# Editing a minibinder against a predicted N-acyltransferase

## The target surface

The binder covers an N-terminal strand and an adjoining helical surface of a predicted GNAT-family N-acyltransferase from Pedobacter antarcticus. All structures and effects described here are computed from models of the interface, not measured.

Target sequence: MEILQVNKARTKEELETVFAIRNQIFAGEQGSPAAMESSDDNDAVHYIALMDNNPCGACRWRKTEDGYKLEQFAVLPEFRNKRVGQALLAAALADIPQNSELIYLNAQADAVGLYARFGFAIEGDLFEEDGIQQYRMVKV

Starting binder, 71 residues: DLLTEIKERARSFTLLYDKDKNLFFFIFRDENNKVIFVILVDSKEFAKKLFKEFEEYFKKEGLPFKVKKLV

Predicted complex (target, then binder):
């Protein structure tokens, strides 16, 4: 039986692993600048997923003017369809302050079902950012 | 190991479950109510055994826990 765990990425080594996973998926696979490390990473809480102690996925959330933004969900190709995204989402949502502020994200169309299961709903029309078509999704 | 970290650091847990998708999330939090880690279990039988063990431990230690349905 495989053991899937998620924890906060706190050490320099853990954060470097998070950024490597993110870079592989967004820059390498999708050609997106979203993988690049930025000052927003300093304000974010990062999570790393491990399958039998092998790093396999990452995500983050941060406080914004609009509320709490979940972003940068990345799962290595060989670990897809193994519930890594669900585990990452569960961990992040459990940590985000439970208050009246909005929790939101931008979802690619094929991930809408994942977020909908956790109570997110589409708000507005499909839009394009950095060459990627997405929906804004919100949870209150 | 994982059990040792739970005993040393966790002060509560939540079992968040989705029976239709066979997903059982064990969410462990510290004294500041911040997530230490999450374990995902995709076997109902194993989840029941694991829940019983954590339930017994947390009750013995006087620490809170809860069960919550995802959907």
């Amino acid at each position: 039986m495989e053991i899937l765990q998620v924890n906060k990425a706190r050490t320099k080594e853990e954060l470097e692993t998070v950024f490597a996973i993110r870079n592989q998926i967004f820059a390498g696979e999708q050609g997106s600048p979203a993988a690049m490390e930025s000052s927003d990473d300093n304000d974010a809480v990062h999570y790393i997923a491990l399958m039998d102690n092998n790093p396999c996925g990452a995500c983050r959330w941060r406080k914004t003017e609009d509320g709490y933004k979940l972003e940068q969900f990345a799962v290595l190709p060989e670990f897809r369809n193994k519930r890594v995204g669900q585990a990452l989402l569960a961990a992040a949502l459990a940590d985000i302050p439970q208050n009246s502020e909005l929790i939101y994200l931008n979802a690619q169309a094929d991930a809408v079902g994942l977020y909908a299961r956790f109570g997110f709903a589409i708000e507005g029309d499909l839009f394009e950012e950095d060459g990627i078509q997405q929906y804004r999704m919100v949870k209150v | 190991d994982l059990l040792t970290e739970i005993k040393e650091r966790a002060r509560s847990f939540t079992l968040l479950y989705d029976k239709d998708k066979n997903l059982f999330f064990f969410i462990f939090r510290d004294e500041n109510n911040k997530v230490i880690f999450v374990i995902l279990v995709d076997s109902k039988e194993f989840a029941k055994k694991l829940f019983k063990e954590f339930e017994e431990y947390f009750k013995k230690e006087g620490l809170p826990f809860k069960v919550k349905k995802l959907v």

The binder's third strand pairs with the target backbone at Leu4 and Val6. Its second strand lies over target Ala87, Ala90 and Ala94, between the flanking Arg83 and Arg117. Each round edits the baseline, the best binder so far, which is initially the starting design.

## The binder's first helix and second strand

Round 1 tests L2M+R29E. Binder Leu2 grazes target Gln5, and Arg29 hydrogen-bonds to the backbone of target Ala94. The mutant should bind far less avidly than the baseline. Met2 packs against Gln5, but Glu29 loses the hydrogen bond, and binder Asp20 loses its salt bridge to target Arg117. Glutamate cannot donate to a backbone carbonyl, a plausible cause, although neither edit is tested alone.

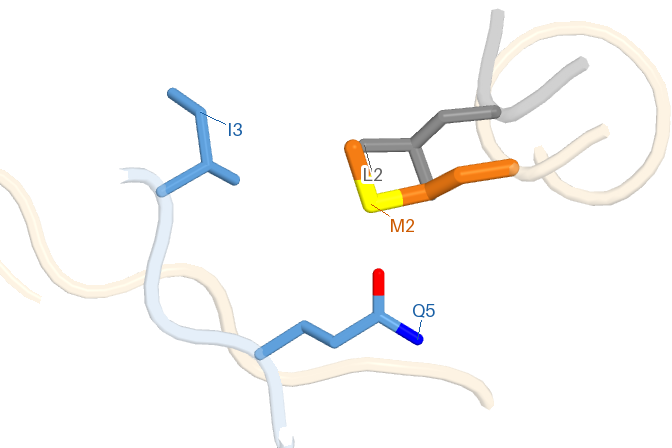
L2M beside target Ile3 and Gln5, with the old side chain gray, the new one orange and target residues blue. Here and below, any dashes link polar atoms that lie close in one sampled model; the text follows the consensus of the predictions, so the two can differ.

Round 2 tests R9N+F25Y. Binder Arg9 sits near the like-charged target Arg10, while Phe25 packs on target Gln86, Ala87, Ala90 and Phe118. Modeling suggests that the binder loses affinity. Asn9 makes no steady contact, Tyr25 loses Ala87, and binder Lys21 loses its backbone hydrogen bond to target Arg83. The added hydroxyl may suit this largely nonpolar patch poorly, but either edit could be responsible.

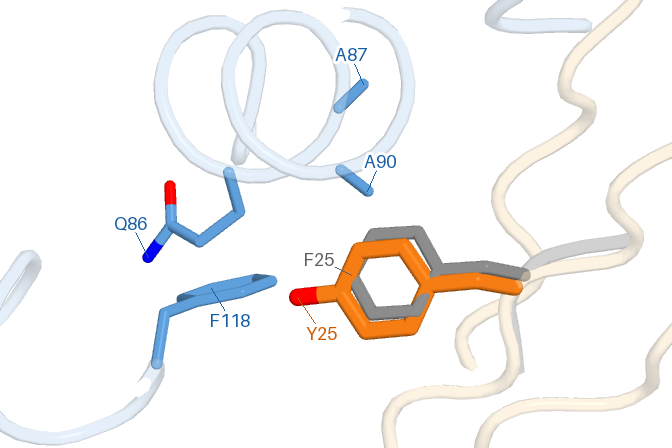
F25Y with target Gln86, Ala87, Ala90 and Phe118.

Round 3 tests R9E alone, reversing the charge near target Arg10. Its predicted effect is to reduce binding greatly. Glu9 forms no steady target contact, and binder Asp18 and Asp20 both lose their salt bridges to target Arg117. Local contacts do not explain this; the positive charge may support the binder's own fold or placement.

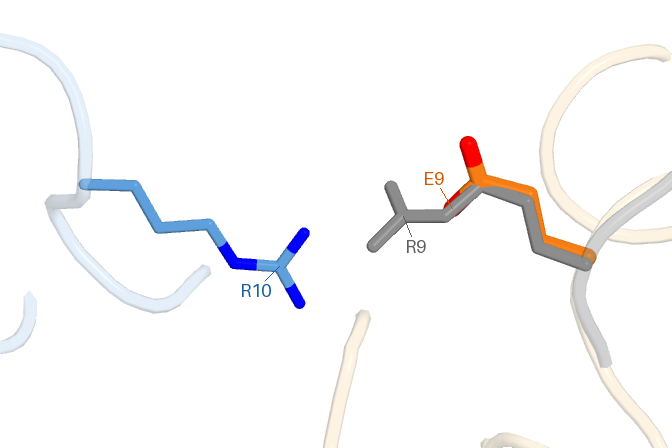
R9E near target Arg10.

## The binder's loops and adjoining strands

Round 4 tests K21H. Binder Lys21 makes a backbone hydrogen bond to target Arg83 and packs on target Arg117. Predicted affinity moves downward. His21 keeps both contacts, but the binder's aspartate bridges to Arg117 disappear, perhaps because the ring disturbs their arrangement.

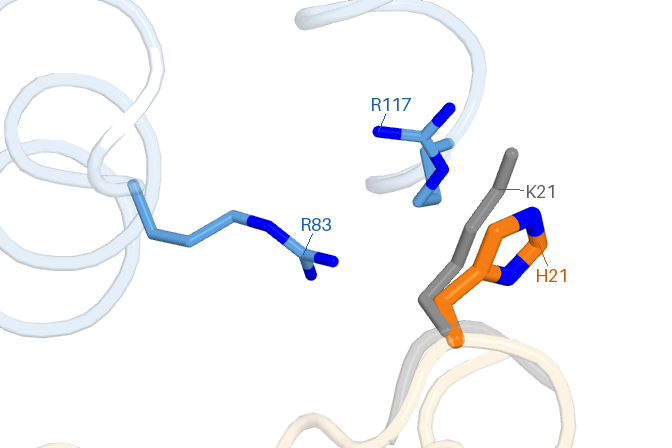
K21H with target Arg83 and Arg117.

Round 5 tests V35I. Binder Val35 packs on target Ala94 and Asp95, with a backbone hydrogen bond to the latter. The mutant should bind much less avidly than the baseline. No reliable binding arrangement emerges, so a poor fit of the larger branched side chain is only a conjecture.

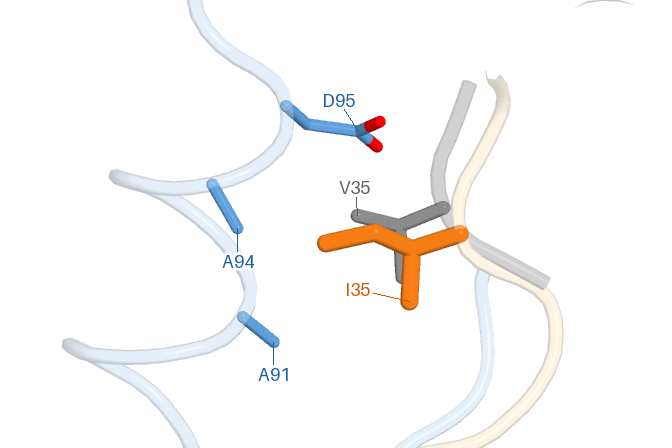
V35I with target Ala91, Ala94 and Asp95.

Round 6 tests K21M+I27F. Binder Lys21 contacts target Arg83 and Arg117, and Ile27 rests on target Ala94. Modeling indicates a large loss of affinity. Met21 keeps the lysine's contacts and Phe27 also reaches target Ala90, but binder Arg29 and Val35 lose their hydrogen bonds to target Ala94 and Asp95. The ring may push this region apart, though its effect is not isolated.

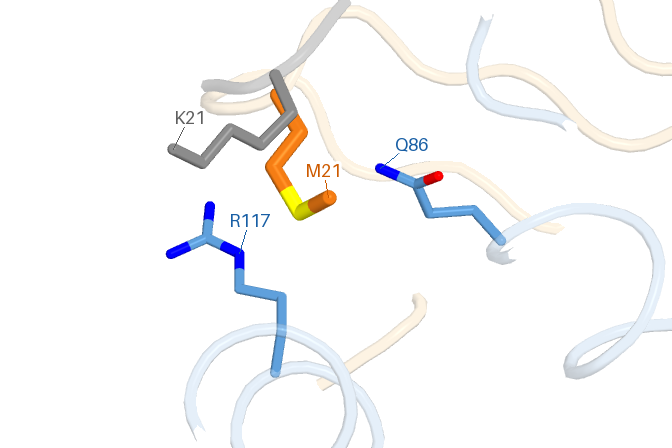
K21M with target Gln86 and Arg117.

Round 7 tests K21N+I39L, replacing the same lysine and binder Ile39, which brushes target Leu4. The variant is predicted to do essentially nothing to binding, and the baseline stays. Asn21 only skims target Arg83 and Arg117, while Leu39 packs on target Gln5. The lysine contacts may be dispensable, or the edits may offset each other.

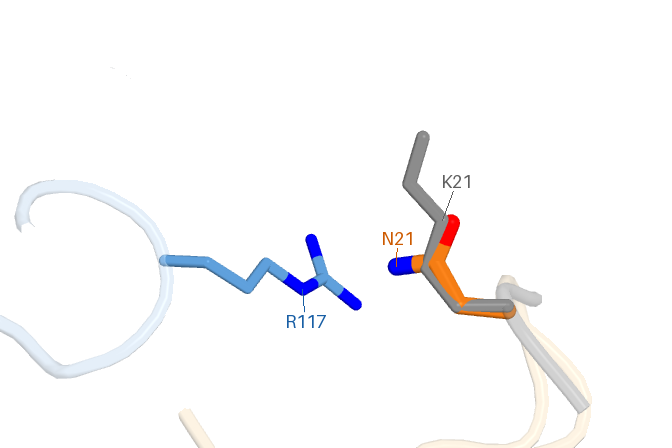
K21N near target Arg117.

## In and around the binder's third strand

Round 8 tests I36L. Binder Ile36 lies at the fringe of target Val6, Asn7 and Lys8. Predicted affinity moves upward, and the variant becomes the baseline. Leu36 touches these residues just as lightly, so contacts do not explain the gain. Leucine may sit better within the binder itself.

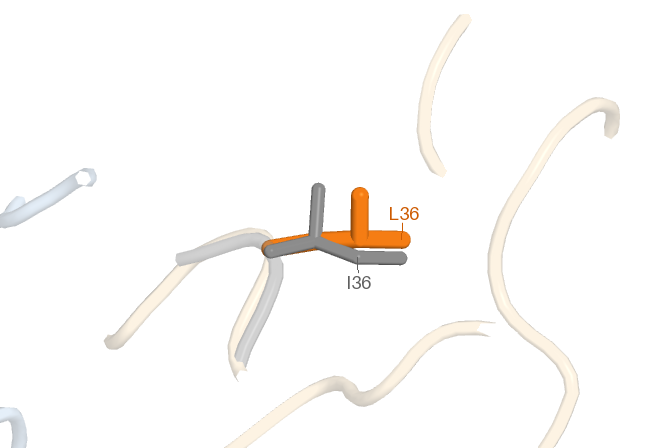
I36L, with no target residue close enough to be drawn.

Round 9 tests R9E+K34V. Binder Arg9 lies near target Arg10, and Lys34 grazes target Lys8 and Asp95. The mutant should bind far less avidly than the new baseline. Glu9 again finds no steady partner, and Val34 remains peripheral. Given round 3, R9E could account for the loss by itself.

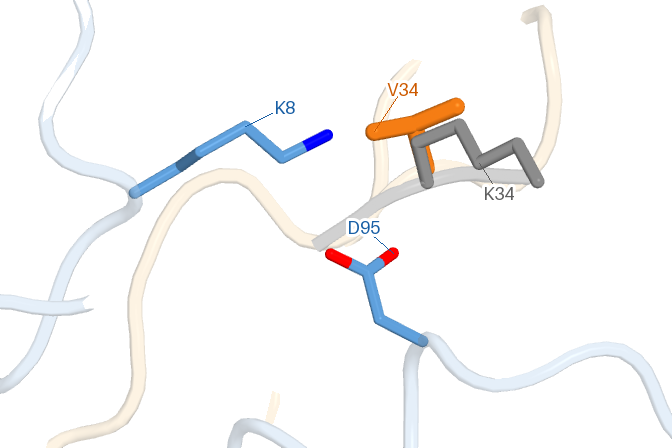
K34V with target Lys8 and Asp95.

Round 10 tests I39M. Binder Ile39 lightly touches target Leu4 and Gln5. In the model, the binder loses affinity. Met39 packs on target Ile3, but this may not repay the cost of ordering a more flexible side chain.

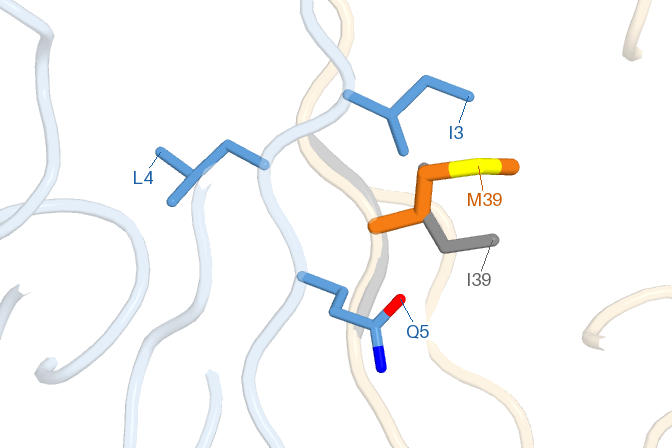
I39M with target Ile3, Leu4 and Gln5.

Round 11 tests V38E. Binder Val38 pairs backbone to backbone with target Val6 and packs on target Ala91. The expected effect is a sharp reduction in binding. Glu38 keeps the pairing, packs on target Ala87 and Ala91, and hydrogen-bonds to the Ala91 backbone, but the binder's aspartate bridges to target Arg117 are lost. Burying a carboxylate among alanines probably costs more than the new contacts provide.

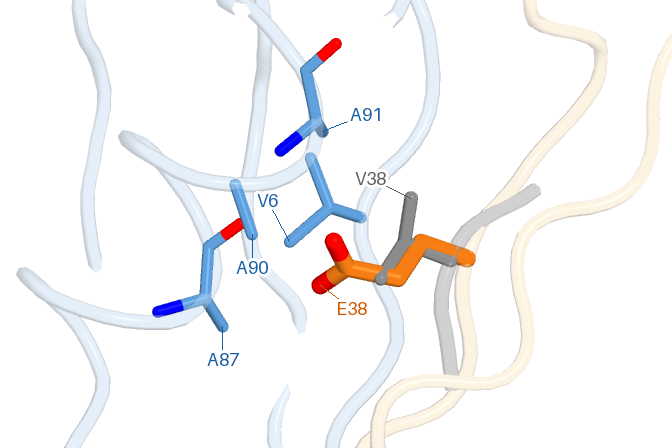
V38E with target Val6, Ala87, Ala90 and Ala91.

Round 12 tests D42Y at a binder loop position with no steady target contact. Predicted affinity barely moves, and the edit is not kept. Tyr42 packs on target Leu4, Met51 and Lys82 and hydrogen-bonds to the Lys82 backbone. Binder Leu40 meanwhile loses target Ala87, so gains at the rim may be offset in the core.

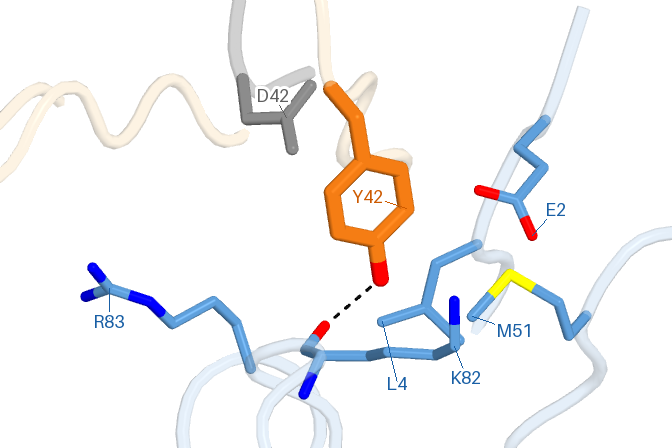
D42Y with target Glu2, Leu4, Met51, Lys82 and Arg83.

Round 13 tests V35I+L40R. Binder Val35 contacts target Ala94 and Asp95; Leu40 pairs with the target Leu4 backbone and packs on target Leu4, Arg83 and Ala87. The mutant should bind much less avidly than the baseline. No dependable complex is predicted. Arginine could be repelled by Arg83, but V35I alone gave the same result earlier.

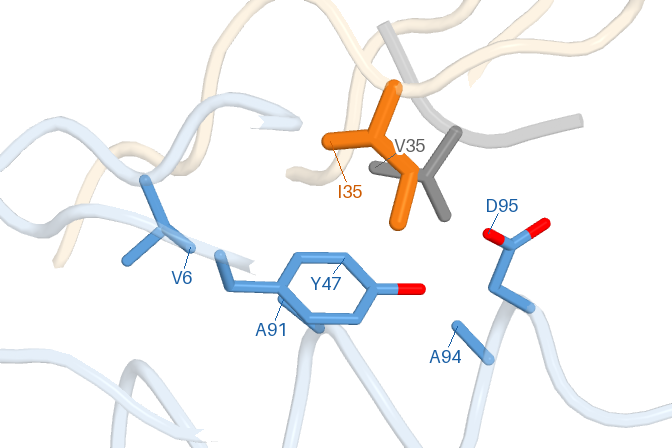
V35I with target Val6, Tyr47, Ala91, Ala94 and Asp95.

Round 14 tests L40D, replacing the leucine that rests on target Leu4, Arg83 and Ala87. Modeling suggests that the binder loses much of its affinity. Asp40 keeps the strand pairing and forms a salt bridge with Arg83, but loses Ala87. The binder's aspartate bridges to target Arg117 also go. An ion pair apparently cannot replace leucine's nonpolar fit.

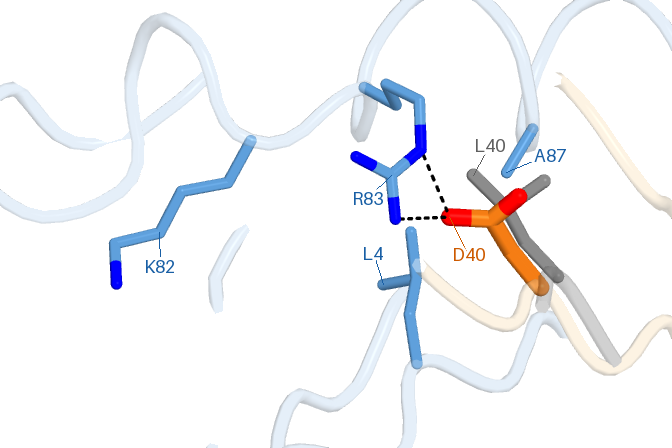
L40D with target Leu4, Lys82, Arg83 and Ala87.

Round 15 tests L40I at the same site. The computed effect is a large reduction in binding. Ile40 keeps the pairing and packs on target Leu4 and Ala87, but no longer on Arg83. Because isoleucine is an isomer of leucine, shape seems to matter here as well as hydrophobicity.

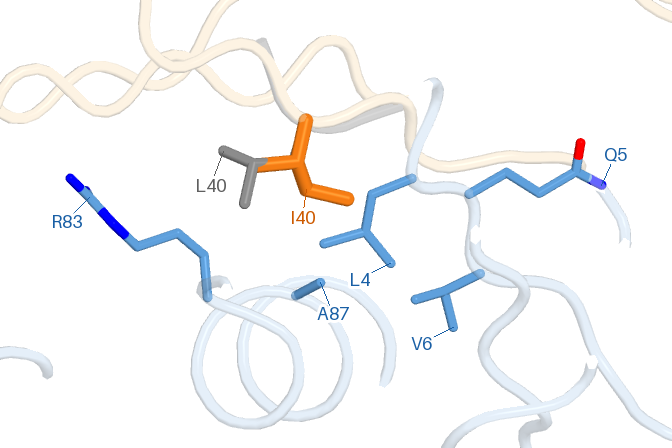
L40I with target Leu4, Gln5, Val6, Arg83 and Ala87.

## The flanks and the sheet face

Round 16 tests L2T+F37Y. Binder Leu2 grazes target Gln5, and Phe37 packs on target Asn7. Predicted affinity moves upward, and both edits join I36L in the baseline. Thr2 hydrogen-bonds to Gln5, Tyr37 packs on Gln5 and Asn7, and binder Ile39 now packs on Gln5 too. Hydroxyl-bearing side chains plausibly suit this polar face of the target strand, although the credit cannot be divided.

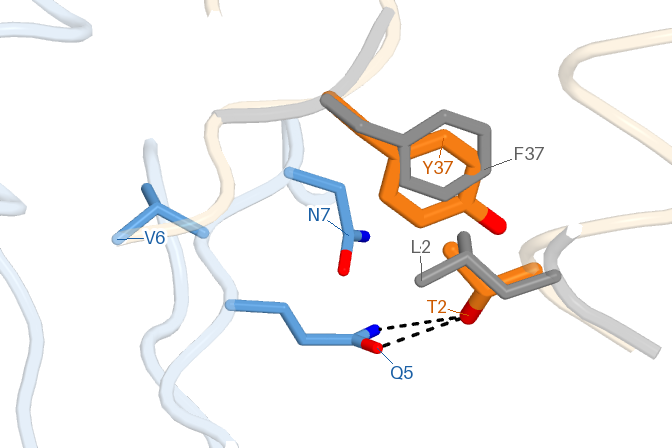
F37Y and L2T with target Gln5, Val6 and Asn7.

Round 17 tests R9K+V35L. Binder Arg9 neighbors target Arg10, and Val35 contacts target Ala94 and Asp95. The mutant should bind about as the baseline does, and is not kept. Lys9 preserves the charge without a steady contact. Leu35 retains its contacts with Asp95 and trades Ala94 for target Tyr47 and Ala91. Its apparent tolerance suggests that isoleucine's difficulty here is shape rather than size.

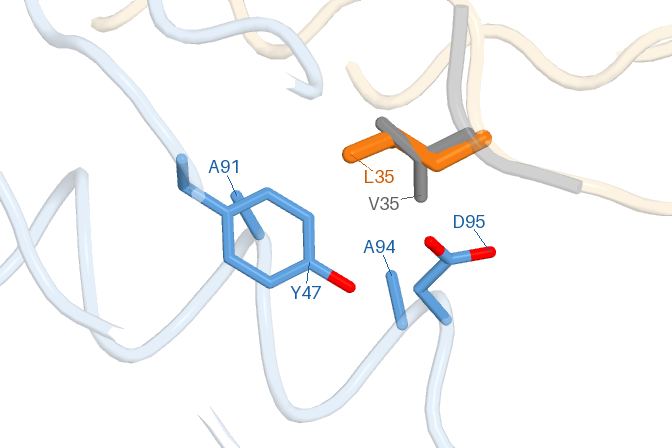
V35L with target Tyr47, Ala91, Ala94 and Asp95.

Round 18 tests L23E+F25D. Binder Leu23 packs on target Arg83, and Phe25 covers target Gln86, Ala87, Ala90 and Phe118. Modeling points to a large loss of affinity. The binder shifts: Glu23 bridges to target Arg117, while Asp25 bridges to Arg83 and hydrogen-bonds to Gln86. The aromatic packing disappears, along with binder Thr2's hydrogen bond and Asp20's salt bridge. The new ion pairs probably cannot make up for uncovering the nonpolar patch.

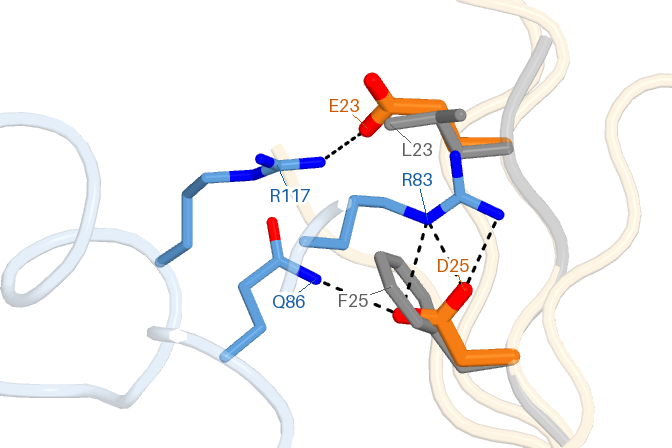
F25D and L23E with target Arg83, Gln86 and Arg117, the old binder laid onto the new pose.

Round 19 tests D20E. Binder Asp20 forms a salt bridge with target Arg117. The edit does essentially nothing to predicted binding and is not kept. Glu20 maintains the bridge, suggesting that this loop accommodates either acid.

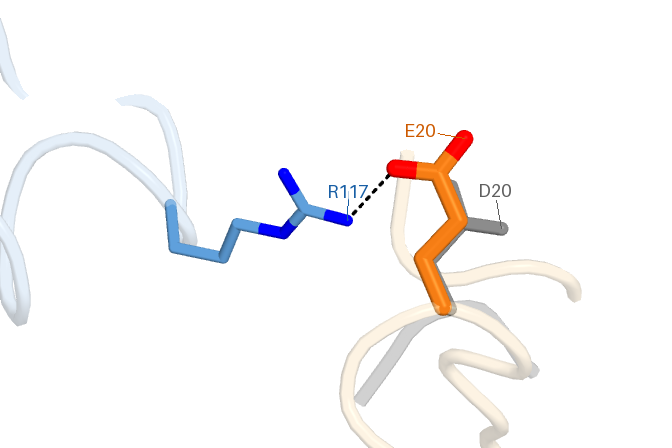
D20E with target Arg117.

## The whole interface

The best design carries L2T+I36L+F37Y. Its interface is confidently modeled, and it is predicted to bind better than the starting design.

Final binder: DTLTEIKERARSFTLLYDKDKNLFFFIFRDENNKVLYVILVDSKEFAKKLFKEFEEYFKKEGLPFKVKKLV

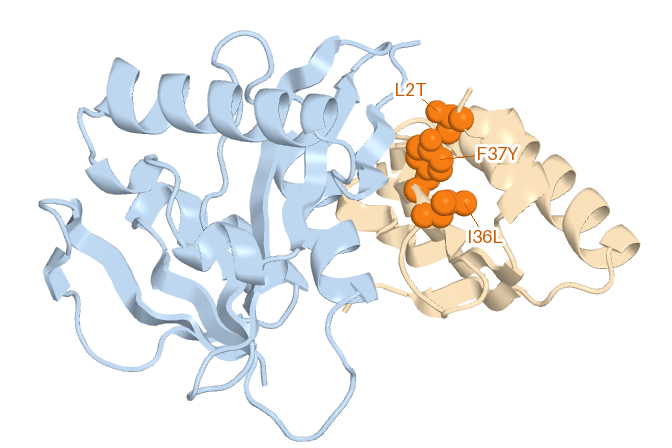
The final complex, with the target pale blue, the binder pale orange and side chains that differ from the start shown as orange spheres.

## What the target wants from a binder

The predictions favor a strand that pairs with target Leu4 and Val6 and turns nonpolar side chains toward the alanine-rich helix. Binder Val38 and Leu40 fill this role, with leucine preferred even over isoleucine at 40. Phe25 and Ile27 extend the nonpolar cover, though they are only tested in combined edits. Arg29 and Val35 hold the region around target Ala94 and Asp95, and position 35 appears to accept valine or leucine.

Around this core, the models favor Thr2 and Tyr37 together against target Gln5 and Asn7, and leucine at binder position 36. They also favor acids at binder positions 18 and 20 facing target Arg117, whose salt bridges vanish in many weaker variants. Arginine or lysine appears suitable at binder position 9, despite the nearby target Arg10.

The predictions disfavor acids in the binder's nonpolar core, even when they form salt bridges, as well as glutamate at 9, histidine at 21, isoleucine at 35 and methionine at 39. Added contacts do not reliably improve predicted binding, particularly when existing ones are lost.